The target is a diaminopimelate epimerase from Bacillaceae: MNYLFHFETMKVVMIMKEEYRFRFQVHKVEESGDEYQSRDVTVFARIYNNKKDLICEGLFRVRFNAIGIYPFPADVAELISSKHLQRLLLMELKRYIKPQRKYLTPGEYKPVW

The starting binder is an antibody Fv: VH: QVQLVQSGAEVKKPGSSVKVSCKASGYTFNGNAISWVRQAPGQGLEYLGIIFPSLGIANYNEKFKGRVTITADKSTSTAYMELSSLRSEDTAVYYCARRLYSEDGNGPGLDVWGQGTMVTVSS VL: DVVMTQSPLSLPVTLGQPASISCRSSQSLSDDDEFIQLYWFQQRPGQSPRRLIYEVSNRDSGVPDRFSGSGSGTDFTLKISRVEAEDVGVYYCMQSGPFLLTFGQGTKLEIK

The site is a sheet bordered by loops and a helix, with residues numbered sequentially along each chain. Target Phe44 and Leu59 form a hydrophobic patch against VH Phe52 and VL Phe99. Charged target residues surround it, including Arg46 and Glu57 on the strands and Glu78 on the helix. Every structure and every effect on binding here comes from computation, with nothing measured in the laboratory.

What happens if we swap VL glycine 97 to aspartate, where the glycine backbone hydrogen-bonds to target Arg46? The variant is predicted to impair binding, so the start remains the incumbent, our best design so far. Aspartate packs against target Trp113 and hydrogen-bonds to it, but the Arg46 bond disappears. The new contacts apparently do not repay that loss.

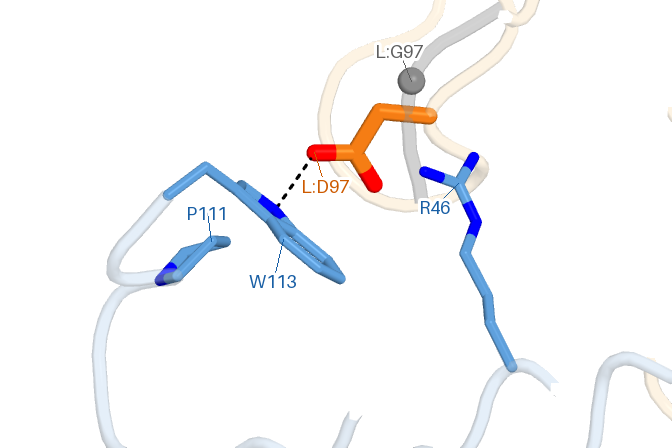
VL glycine 97 to aspartate near target Arg46 and Trp113, with the old side chain gray, the new one orange and target residues blue. The close-ups each come from a single predicted structure, whose polar contacts are dashed; the text follows the consensus of the predictions, so the two can differ.

What about VL glutamate 34 to proline, at a CDR-L1 position that forms a salt bridge with target Arg21? This is predicted to impair binding, and glutamate stays. Proline only grazes target Arg21, Tyr48 and Lys52. The lost charge pair, perhaps with a stiffer loop, seems to outweigh new contacts between VH Glu103 and target Ser82.

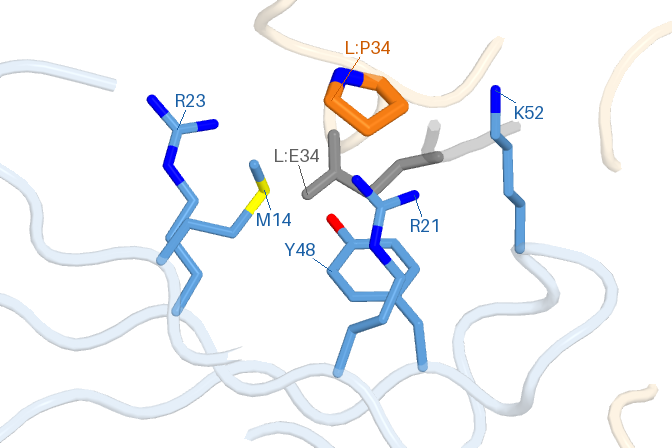
VL glutamate 34 to proline, with target Arg21, Tyr48 and Lys52.

VH Arg99 pairs with target Glu57 but also lies near the positive target Arg46, so how does arginine 99 to tryptophan fare? It is predicted to impair binding severely and is dropped. The variant cannot be placed on the target with confidence. We can only infer that a bulky neutral ring is a poor substitute for the salt bridge.

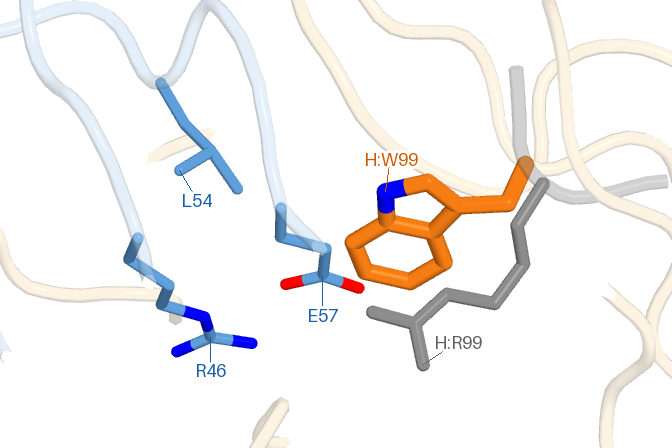
VH arginine 99 to tryptophan, with target Arg46, Leu54 and Glu57.

In CDR-H1, Gly31 scarcely reaches target Leu79. What follows from VH glycine 31 to lysine? The swap is predicted to improve binding, and this variant becomes the incumbent. Lysine lies against target Glu78 and Leu79. Its long chain plausibly fills a gap beside the helix while its charge complements the glutamate, although no salt bridge is modelled.

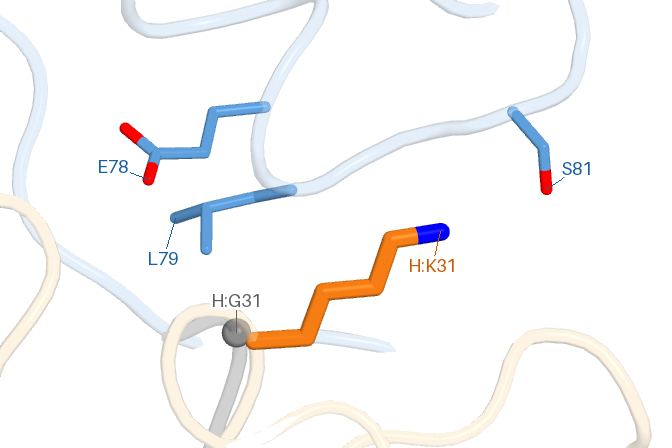
VH glycine 31 to lysine, with target Glu78, Leu79 and Ser81.

With that lysine resting on target Glu78 and Leu79, what would you expect of VH lysine 31 to leucine? It is predicted to impair binding sharply, so lysine is kept. Leucine retains only the Leu79 contact, suggesting that hydrophobic packing alone is insufficient here.

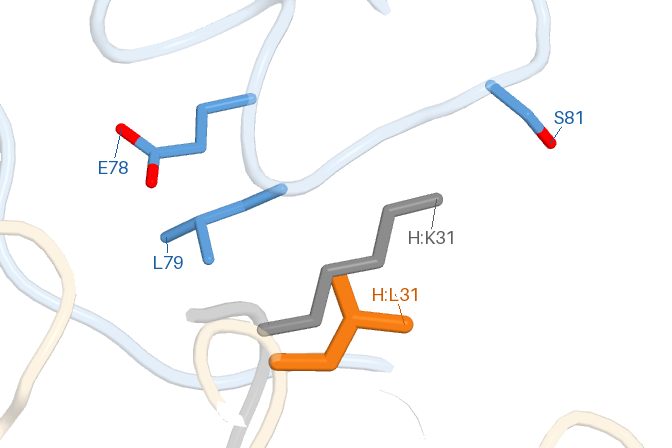
VH lysine 31 to leucine, with target Glu78 and Leu79.

VL Glu55 sits near another negative residue, target Asp53. How does glutamate 55 to arginine compare? The charge reversal is predicted to impair binding, and the incumbent stands. Arginine does form a salt bridge with Asp53, so the contacts leave this result unexplained. An attractive pair in a model does not guarantee a better interface overall.

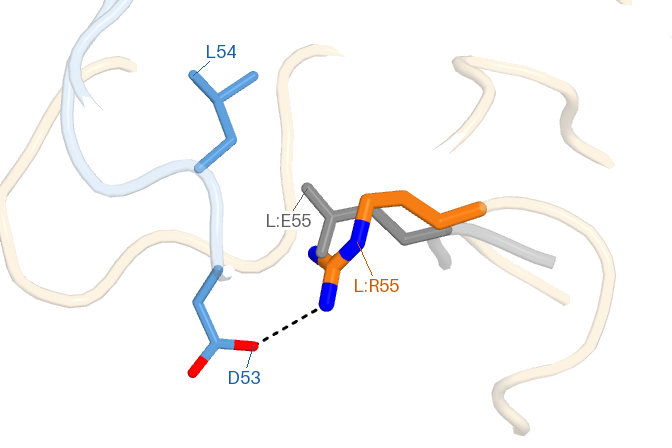
VL glutamate 55 to arginine, with target Asp53 and Leu54.

Where the VL backbone hydrogen-bonds to target Arg46, what does glycine 97 to tyrosine do? Predicted binding is essentially unchanged, and glycine stays. Tyrosine packs against target Trp113 and hydrogen-bonds to the backbone of Val112 and Trp113, while VH Ser54 meets target Leu79. These gains may just balance the loss of the Arg46 bond and of the contact between VL Phe99 and target Leu59.

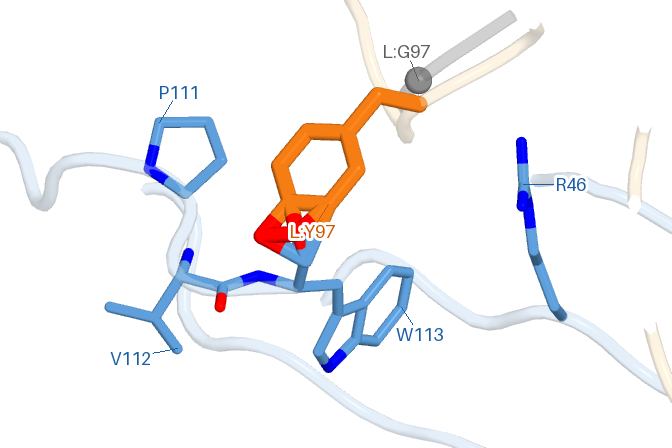
VL glycine 97 to tyrosine, with target Arg46, Val112 and Trp113.

In CDR-H2, Phe52 covers target Phe44 and Leu59. What if we swap VH phenylalanine 52 to isoleucine? This is predicted to impair binding greatly, leaving the incumbent in place. Isoleucine holds Leu59 but loses Phe44, and the salt bridge from VH Lys74 to target Glu78 also goes. A shorter, branched side chain probably cannot span the patch as the ring does.

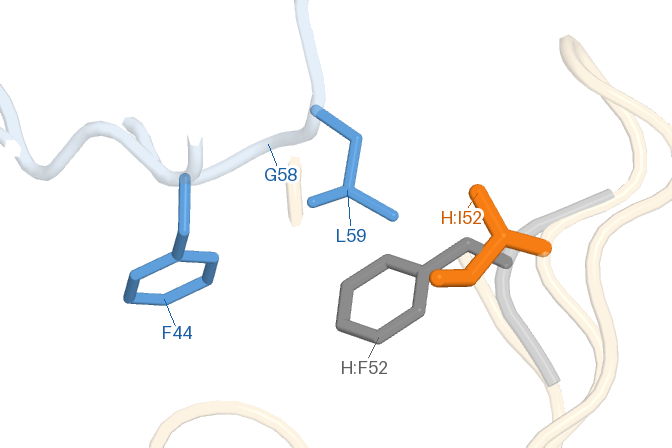
VH phenylalanine 52 to isoleucine, with target Phe44, Gly58 and Leu59.

And VL aspartate 33 to asparagine, at a position with no consistent target contact in the incumbent? Predicted binding stays about level, and the swap is not carried forward. Asparagine finds no regular partner either, which may be why removing the charge matters little. VH Glu103 picks up contacts with target Ser81 and Ser82, without evident benefit.

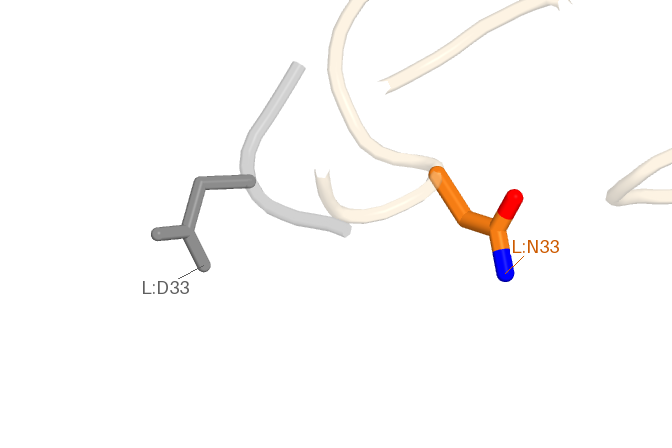
VL aspartate 33 to asparagine, with the old binder laid onto the new pose and no target residue near enough to draw.

How does VH phenylalanine 52 to glutamate suit the spot where the ring meets target Phe44 and Leu59? It is predicted to impair binding heavily, and phenylalanine is retained. No reliable arrangement of the complex emerges. A likely cause is the cost of burying a charge against hydrophobic residues, on top of losing the ring.

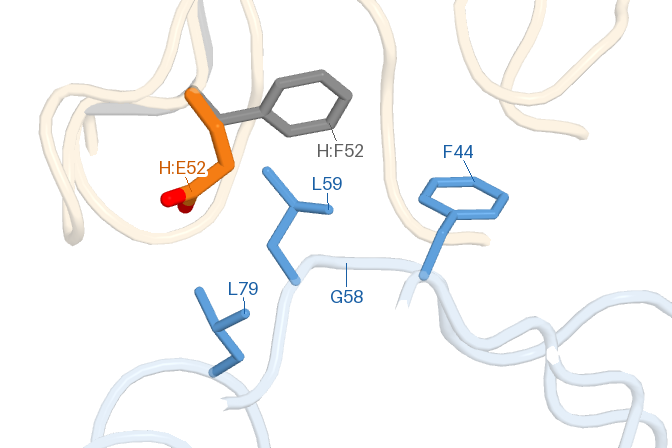
VH phenylalanine 52 to glutamate, with target Phe44, Leu59 and Leu79.

Back where Lys31 contacts target Glu78 and Leu79, what comes of VH lysine 31 to tyrosine? The variant is predicted to impair binding strongly and is set aside. Tyrosine still touches both residues, so packing alone does not explain the drop. Like leucine, it lacks a positive charge, which may be what this part of the helix favors.

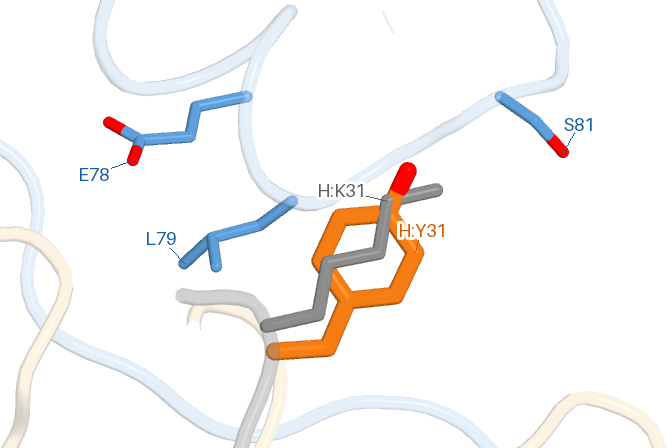
VH lysine 31 to tyrosine, with target Glu78 and Leu79.

In CDR-H3, Tyr101 lies against target Cys56 and Glu57. What is your guess for VH tyrosine 101 to threonine? It is predicted to improve binding, giving us a new incumbent that also carries VH Lys31. Threonine packs against Glu57, and their backbones share a hydrogen bond. The smaller side chain may let the loop settle closer to the strand.

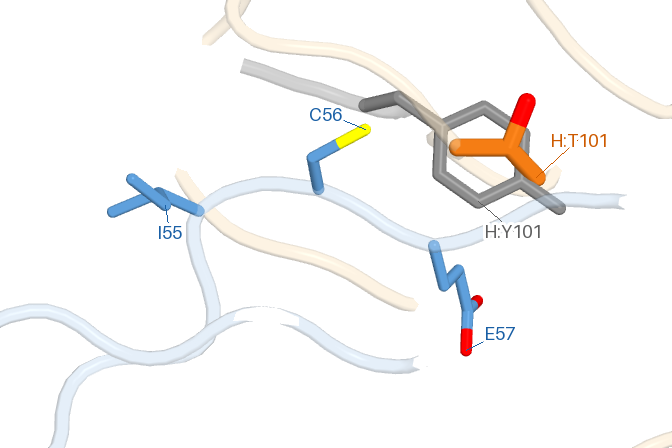
VH tyrosine 101 to threonine, with target Ile55, Cys56 and Glu57.

Next door, Leu100 only brushes target Glu57, so what does VH leucine 100 to serine bring? The swap is predicted to improve binding and joins the incumbent. Serine itself makes just as little contact, but its surroundings change. VH Thr101 gives up its packing and backbone bond with Glu57 and meets target Leu54. VH Asn30 gains packing against target Glu78, VH Phe52 reaches target Gly58, and VL Glu55 no longer sits close to target Asp53. The benefit is probably indirect, through a reseating of the loop.

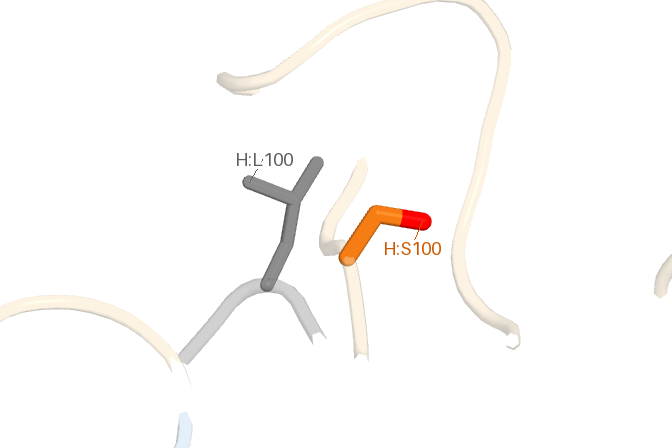
VH leucine 100 to serine, with no target residue near enough to draw.

In this incumbent, VL Gly97 merely skims target Arg46 and Trp113. What does glycine 97 to aspartate do in this setting? Predicted binding hardly moves, and the incumbent holds. Aspartate lightly touches target Pro111, VL Pro98 loses its packing with target Pro111 and Trp113, and VH Thr101 loses a hydrogen bond to the target Ile55 backbone. Why those losses cost so little is unclear, but the swap may be milder than before because there is no longer an Arg46 bond to forfeit.

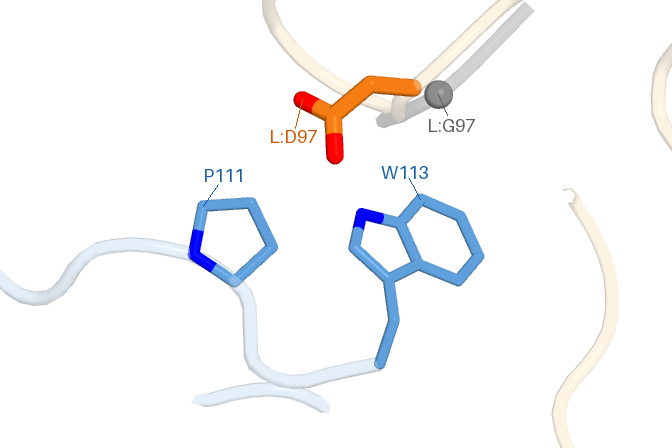
VL glycine 97 to aspartate, with target Pro111 and Trp113.

The best design overall carries VH Lys31, Ser100 and Thr101, which together are predicted to improve binding greatly over the start: VH: QVQLVQSGAEVKKPGSSVKVSCKASGYTFNKNAISWVRQAPGQGLEYLGIIFPSLGIANYNEKFKGRVTITADKSTSTAYMELSSLRSEDTAVYYCARRSTSEDGNGPGLDVWGQGTMVTVSS VL: DVVMTQSPLSLPVTLGQPASISCRSSQSLSDDDEFIQLYWFQQRPGQSPRRLIYEVSNRDSGVPDRFSGSGSGTDFTLKISRVEAEDVGVYYCMQSGPFLLTFGQGTKLEIK

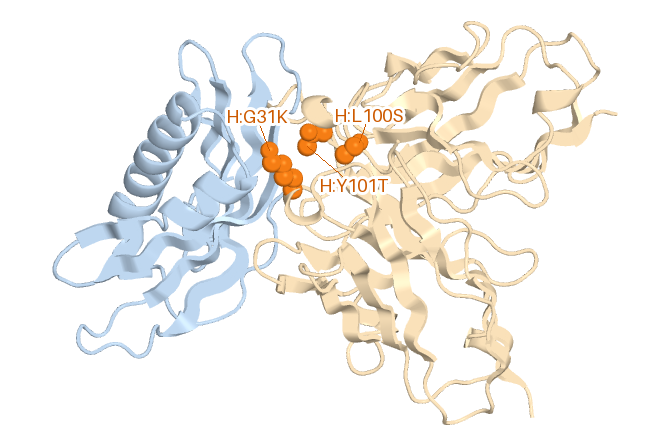
The final complex, with the target pale blue, the binder pale orange and side chains that differ from the start as orange spheres.

So what does this target want from a binder? The predictions favor a hydrophobic center, with aromatic VH Phe52 across target Phe44 and Leu59. In the confidently modelled final complex, VH Leu55 and Ile57 and VL Pro98 and Phe99 add to that packing, though no variant tests them. Around the center, the predictions favor complementary charges: VH Arg99 at target Glu57, VH Lys31 toward the helix bearing target Glu78, and VL Glu34 near target Arg21 or, in the final model, Lys52. In CDR-H3 they favor small polar residues at VH 100 and 101, with the loop running along target Leu54 to Cys56.

They disfavor a branched or acidic residue at VH 52, tryptophan at VH 99, leucine or tyrosine at VH 31, proline at VL 34 and arginine at VL 55. At VL 97, neither aspartate nor tyrosine offers a predicted advantage over glycine.